Researcher: How does the starting nanobody sit on its target, a metallopeptidase domain-containing protein from an unclassified Pyrobaculum?

Target: MEKIERILERYKIYIGVKDVKLVVRPYKTRDAFSDLTNRVIYLNEYLIDDEEVVEYLILRELIHIRLHMYPPMRYTGGLSYAEKFENTLYFLIPKEKVEEIREKMVKKLIEANRRLQ

Starting nanobody: DVQLVESGGGLVQPGGSLRLSCAASGFTFSKYYMSWFRQAPGKEREFIGAISPKSGRSYYAVSEKGRFTISRDNSKNTLYLQMNSLRPEDTAVYYCAAVDMYRFVLDPDGIDYWGQGTLVTVSS

Structure prediction before any mutation:
């Protein structure tokens, strides 16, 4: 928990989001998700044993919270939601590493779901 | 408009095989995890497996025991499910599903796009 909170605090600074809460629960079917309005990140307890997976999930959800607060304005010709998301994510974790982490996470989620059946 | 259209369902005898297809349009197919779900009568929609948009690596629910193979053809925007050694318990409506590459969920409520389903009946 202390390590996970340290990761959250670091990325909150990089992303520029305040007042984010983190909740860890034993989900069967989800890797992570957020209440974007109340700024709560929910992490799957069965995925938090891998620091790289936790780092990716916290970052991913923080970017969604940021983009909810400051949504892209498509009429001005600025970057789309997906472009802003990808630019931020891949600046902090290289694209090839993100793909490696995601594959590892998917395997972990499927295994955890099977055990809870 | 996003569309996922399944085809290839039908009646098959136990031990038989079927190949399902899902034609996708209205989104960037190569940026989505594609997956198959099924719903048997009186049961909740359950995850069968998924295939990564980039690596093409497929992931399966353990209950399938190697009988099913998921593939995709990004040039045709098409997802496939090869089902072998079919059993009466495989009788269900089979659904194509899509979720963007920045998420992965097994929960039907978290899926971005659904097909309308194709019925598979395995009966002697």
């Amino acid at each position: 928990m202390e390590k996970i909170e340290r990761i959250l605090e670091r990325y909150k600074i990089y992303i520029g989001v305040k007042d984010v809460k983190l909740v860890v629960r034993p989900y069967k079917t989800r890797d992570a998700f957020s209440d974007l309005t109340n700024r709560v990140i929910y992490l799957n307890e069965y995925l938090i044993d891998d620091e790289e997976v936790v780092e990716y999930l916290i970052l991913r959800e923080l970017i969604h919270i940021r983009l909810h607060m400051y949504p892209p304005m498509r009429y001005t010709g600025g970057l789309s939601y997906a472009e802003k998301f990808e630019n931020t994510l891949y600046f902090l974790i290289p694209k090839e590493k993100v793909e490696e982490i995601r594959e590892k996470m998917v395997k972990k989620l499927i295994e955890a779901n099977r055990r809870l059946q | 408009d996003v569309q996922l259209v399944e085809s290839g369902g039908g009646l098959v005898q136990p031990g038989g095989s079927l190949r399902l297809s899902c034609a996708a349009s209205g989104f960037t197919f190569s940026k989505y995890y594609m997956s198959w779900f099924r719903q048997a009568p009186g049961k909740e929609r359950e995850f069968i497996g998924a295939i990564s948009p980039k690596s093409g690596r497929s992931y399966y629910a353990v209950s399938e025991k190697g009988r099913f193979t998921i593939s995709r053809d990004n040039s045709k925007n098409t997802l496939y499910l090869q089902m072998n050694s079919l059993r009466p318990e495989d009788t269900a409506v089979y659904y194509c599903a899509a979720v963007d590459m920045y998420r992965f969920v097994l929960d039907p409520d978290g899926i971005d796009y659904w097909g309308q389903g194709t019925l598979v009946t395995v009966s002697s």

Modeller: Every structure and outcome here is a computed prediction, with nothing measured at the bench. Numbering is sequential along each chain, not an antibody scheme.

The binder's Y33, Y59, F104 and L106 lie along a helical stretch of the target from R102 to N113. In CDR2, S55 and R57 bond with target E103. In CDR3, Y102 rests against target F85, E86 and L89, while D107 pairs with R30 in a target loop.

Researcher: Is the Y33D, F104M mutant predicted to outperform the starting design at binding?

Modeller: No, it is predicted to underperform, so the start remains the current lead. Binder Y33 covers target R102 and V106, and F104 covers target V106 and L109. The mutant cannot be placed reliably. Losing both rings probably weakens that packing, though their effects can't be separated.

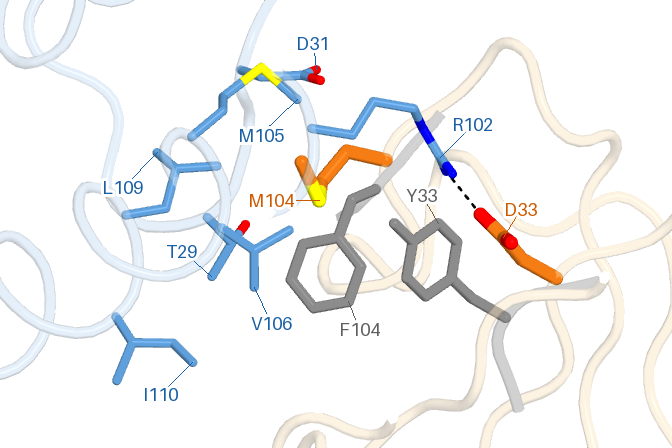
Y33D and F104M near target R102, V106 and L109, with old side chains gray, new ones orange and target residues blue. The close-ups each come from a single predicted structure, whose polar contacts are dashed; the description keeps to bonds found in a majority of the models.

Researcher: Do Y59F, D107L and D109E reduce predicted binding?

Modeller: Yes, they reduce it, and are dropped. Binder Y59 lies on target V106, K107 and I110, while D109 only grazes target R30. The new pose is uncertain, but leucine cannot replace binder D107's salt bridge to that arginine, a plausible cost.

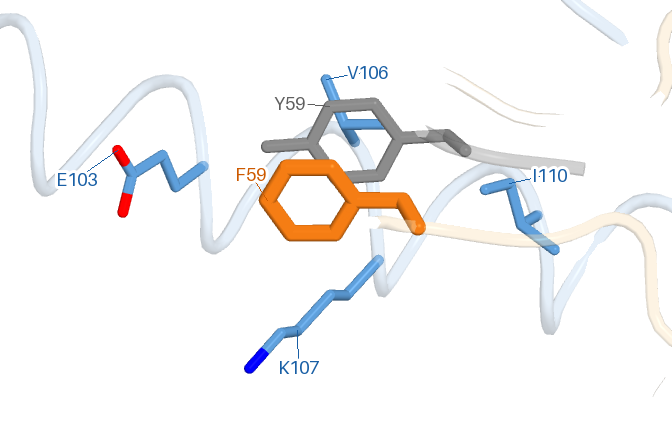
Y59F beside target E103, V106, K107 and I110.

Researcher: Does D100S confer improved recognition in the model?

Modeller: Yes, predicted recognition improves greatly, making this the current lead. This CDR3 aspartate has no stable partner, and serine only brushes target R102. Nearby, binder Y102 loses its hydrogen bond to target E86 but gains packing on H64, Y81 and A82. Removing an unpaired charge may let the loop settle differently; serine's own contact explains little.

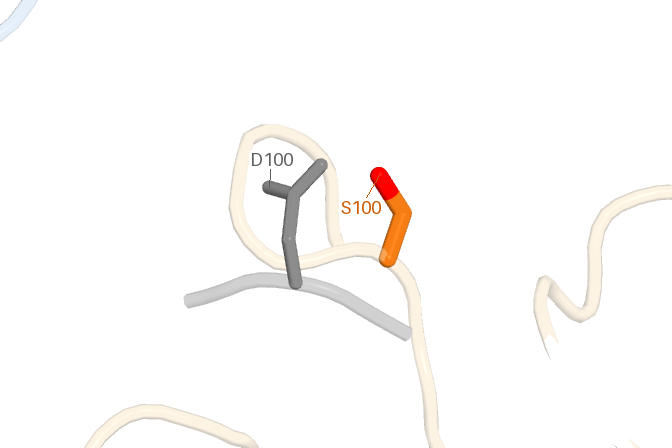
D100S, with no target residue close enough to be drawn.

Researcher: Tell me whether the S52R, F104R mutant gains or loses predicted affinity.

Modeller: It loses a great deal of predicted affinity. In the current lead, S52 hydrogen-bonds to target E103, and F104 lies against target V106, L109 and I110. No dependable pose emerges for the mutant. Arginine probably suits that hydrophobic patch poorly, and may crowd the small serine's site too.

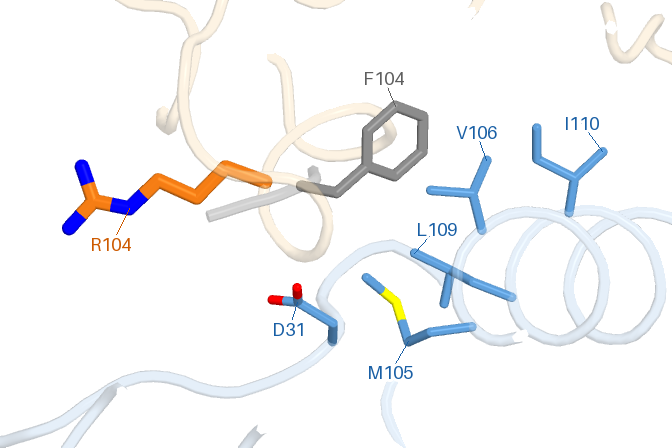
F104R laid onto the earlier design's pose, near target D31, V106, L109 and I110.

Researcher: Is modelled binding better after Y33W, P53S and Y102R, or not?

Modeller: Better, yes, and all three enter the current lead. In CDR1, W33 keeps the packing on target R102 and V106, and hydrogen-bonds to E99 instead of E103. Binder S53 also bonds to target E99, where proline has no steady contact. The binder's new R102 stays against target A82 and F85 and adds a salt bridge to E86. All three suit these acidic surroundings, so none gets sole credit.

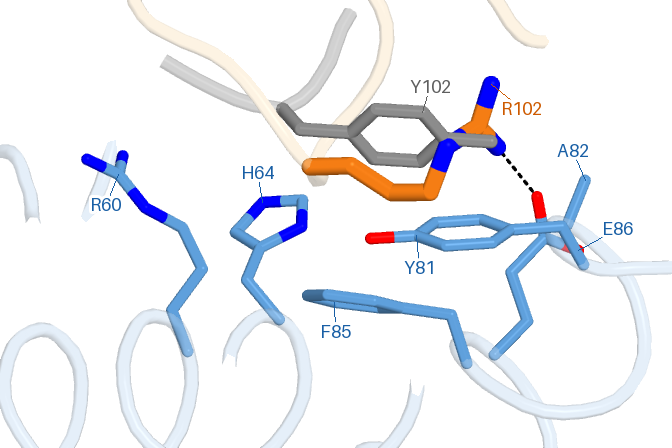
Y102R among target H64, A82, F85 and E86.

Researcher: Does the S100G, R102Y, F104L mutant outperform the current lead in predicted binding?

Modeller: No, it underperforms. Binder G100 keeps the backbone bond to target R102, but tyrosine gives up the salt bridge to target E86. Binder L104, smaller than phenylalanine, no longer reaches target T29 or V106. Either loss could matter.

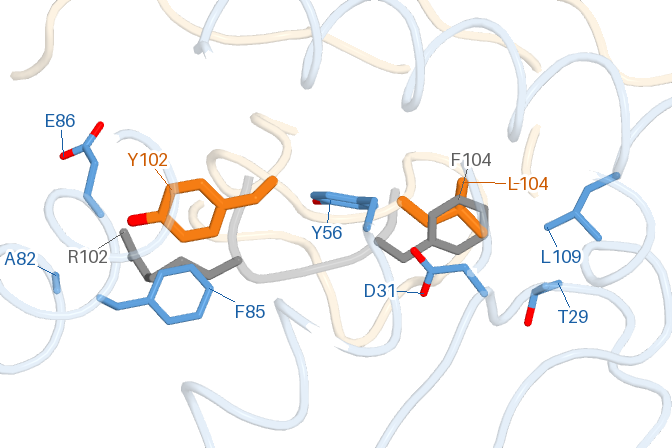
R102Y and F104L with target D31, F85, E86 and L109.

Researcher: Are R102F, F104L and D109E expected to reduce binding?

Modeller: Yes, computed binding falls. Binder F102 packs against target F85, E86, L89 and Y90 but cannot form a salt bridge. L104 loses target T29, and E109 loses the aspartate's bridge to target R30 despite keeping its charge. New hydrophobic contact apparently doesn't repay these losses.

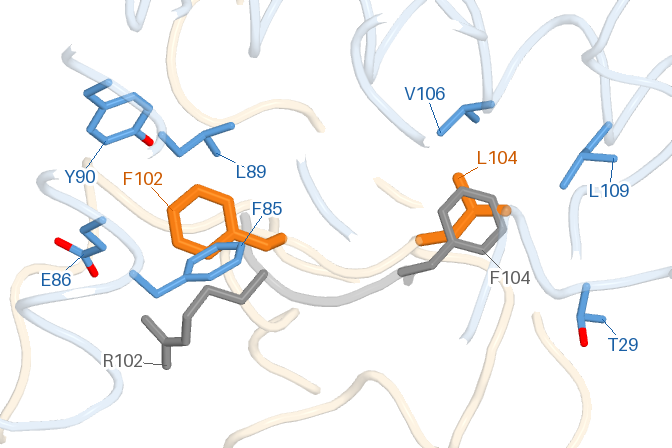
R102F and F104L with target F85, E86, Y90 and V106.

Researcher: Do W33N, Y59W and P108W confer improved recognition?

Modeller: No, predicted recognition worsens sharply. Binder W33 and Y59 both lie on target E103 and V106, while P108 just skims target T29. Asparagine may leave a gap and the new tryptophans may crowd the interface, but without a trustworthy pose that is conjecture.

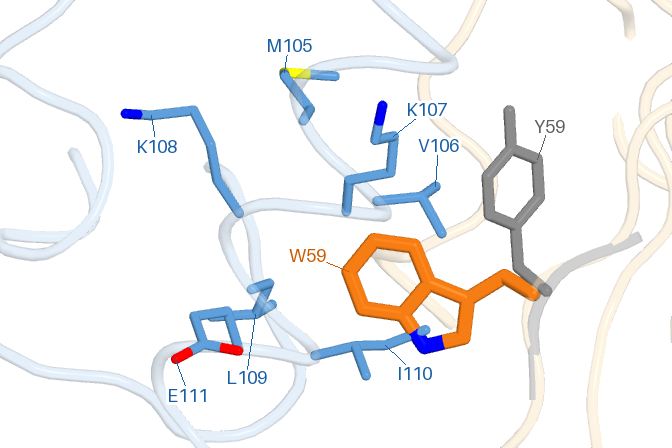
Y59W laid onto the earlier design's pose, near target V106, K107 and I110.

Researcher: Tell me whether the R103S, D107S mutant gains or loses affinity.

Modeller: It loses predicted affinity. Binder S103 lacks the arginine's backbone bond to target R60. S107 still touches target T29, but loses both the backbone bond there and the salt bridge to R30. A new bridge from binder K54 to target E96 seems insufficient compensation.

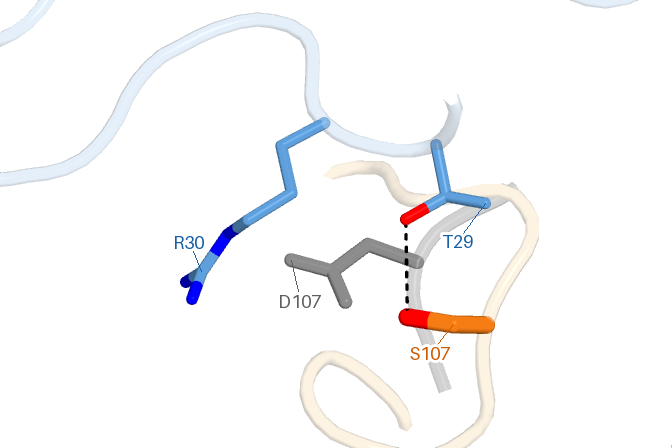
D107S beside target T29 and R30.

Researcher: Is binding better after L106V and D107S, or not?

Modeller: It's predicted to be much worse. The shorter binder V106 keeps target T29 and L109 but no longer reaches the target's V106. Serine again removes the bridge to target R30. Both mutants carrying D107S fare poorly, which suggests the aspartate matters, though neither isolates it.

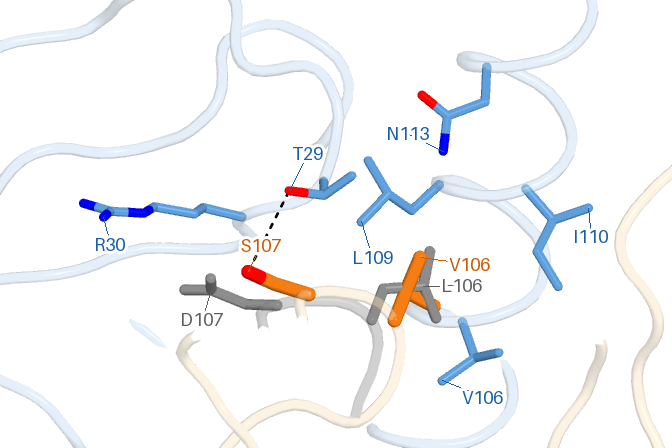
L106V and D107S near target T29, R30, V106 and L109.

Researcher: Does the F104I, V105I, L106G mutant outperform the current lead?

Modeller: No, its predicted binding falls far short. Binder I104 keeps the hydrophobic patch but loses target T29 and R30, while I105 makes fuller contact with target V106. Glycine gives up the leucine's packing on target V106 and L109, and may also loosen CDR3.

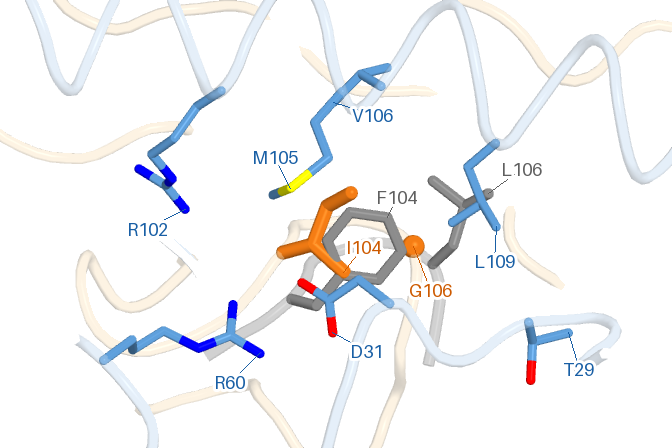
F104I and L106G near target T29, M105, V106 and L109.

Researcher: Do R57V, R103W and F104H reduce binding?

Modeller: Yes, modelled binding drops steeply, so the current lead stands. Binder V57 loses the salt bridge to target E103, while W103 adds packing on target H64. H104 hydrogen-bonds to the backbone of target A32 but abandons M105, V106 and L109. That patch probably prefers a less polar ring.

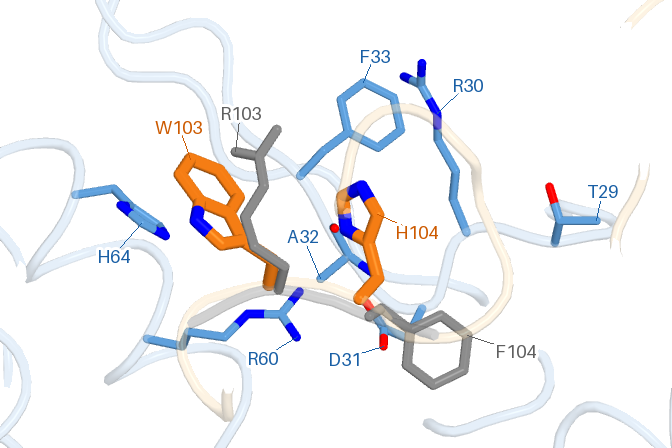
R103W and F104H near target D31, A32, R60 and H64.

Researcher: Do S100E and R102L improve recognition of the target?

Modeller: No, predicted recognition worsens. Binder E100 loses serine's backbone bond to target R102 and finds no steady partner. Binder L102 packs on target F85, Y90 and R102 but forfeits the E86 bridge. An unpaired acid and a lost charge pair are both plausible causes.

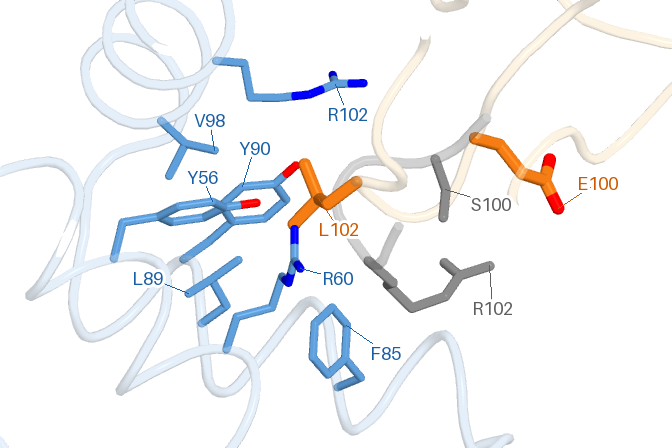
S100E and R102L near target R60, F85, Y90 and R102.

Researcher: Tell me whether the M101V, V105P mutant gains or loses affinity.

Modeller: It gains predicted affinity and becomes the current lead. Binder V101 keeps methionine's backbone bond to target Y56 and most of its packing, apart from F85. P105 rests on target V106, which valine only grazes. Neighbouring residues lose some contacts, so the gain isn't obvious from the interface. A branched side chain and a proline may stiffen CDR3 in a suitable shape.

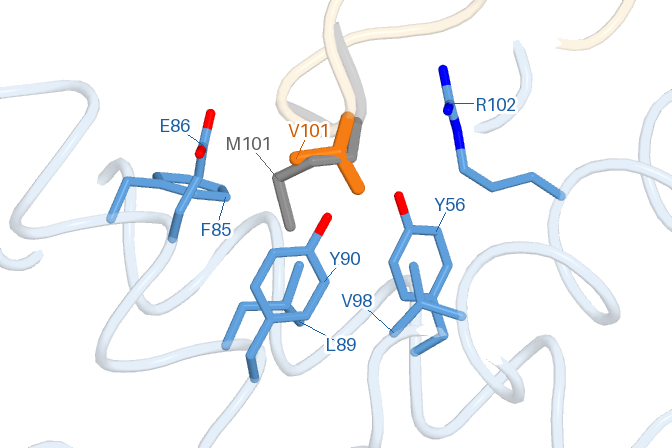
M101V among target Y56, E86, L89 and Y90.

Researcher: Is binding better after S55T and R103G, or not?

Modeller: Better, the model predicts, and both mutations are kept. Binder T55 retains the hydrogen bond to target E103 and adds packing against it. Binder R103 only skims target R60, H64 and R102, whereas glycine restores a backbone bond to R60. Shedding a bulky cation there may help, but the earlier mutant containing R103S fares worse, and neither isolates this position.

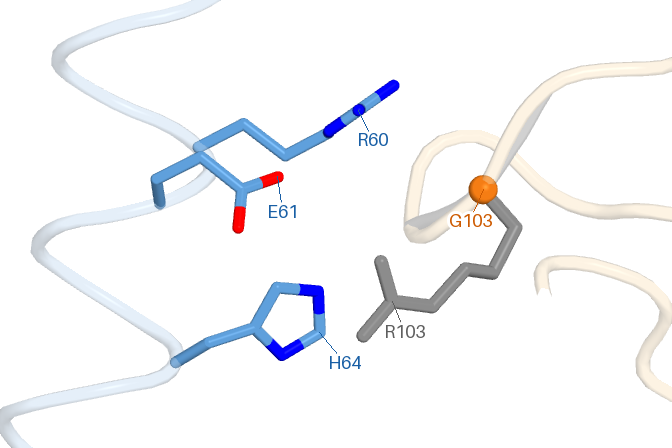
R103G beside target R60, E61 and H64.

Researcher: Which design is best overall?

Modeller: This last one, predicted to bind far better than the start, with a confidently modelled interface. It carries Y33W, P53S, S55T, D100S, M101V, Y102R, R103G and V105P.

Final nanobody: DVQLVESGGGLVQPGGSLRLSCAASGFTFSKYWMSWFRQAPGKEREFIGAISSKTGRSYYAVSEKGRFTISRDNSKNTLYLQMNSLRPEDTAVYYCAAVSVRGFPLDPDGIDYWGQGTLVTVSS

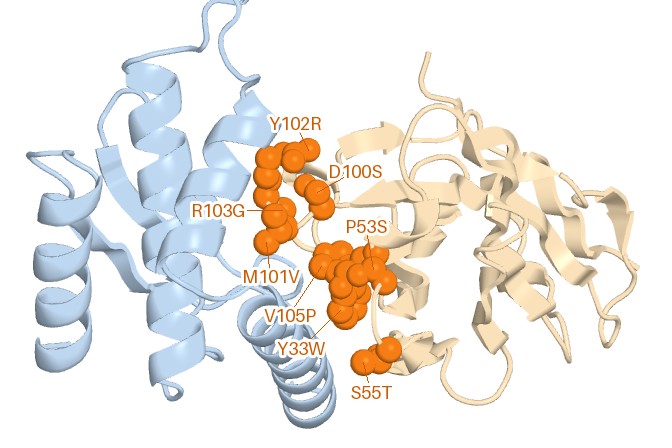
The whole final complex, target pale blue and binder pale orange, with side chains that differ from the start as orange spheres.

Researcher: What does this target want from a binder?

Modeller: The predictions favor hydrophobic cover for the helix around target V106, supplied by aromatics at binder positions 33, 59 and 104, proline at 105 and leucine at 106. Around it they favor matched polar partners: binder R102 for target E86, binder D107 and D109 for target R30, and small hydroxyl side chains at binder 52 and 55 for target E103. Compact residues suit binder positions 100, 101 and 103, although only D100S is judged alone.

They disfavor an acid at binder 100, an uncharged replacement for its R102, shortening its L106 and removing its D107 charge. Every mutant replacing binder F104 also fares worse, always alongside other mutations, so keeping that phenylalanine is the best-supported choice.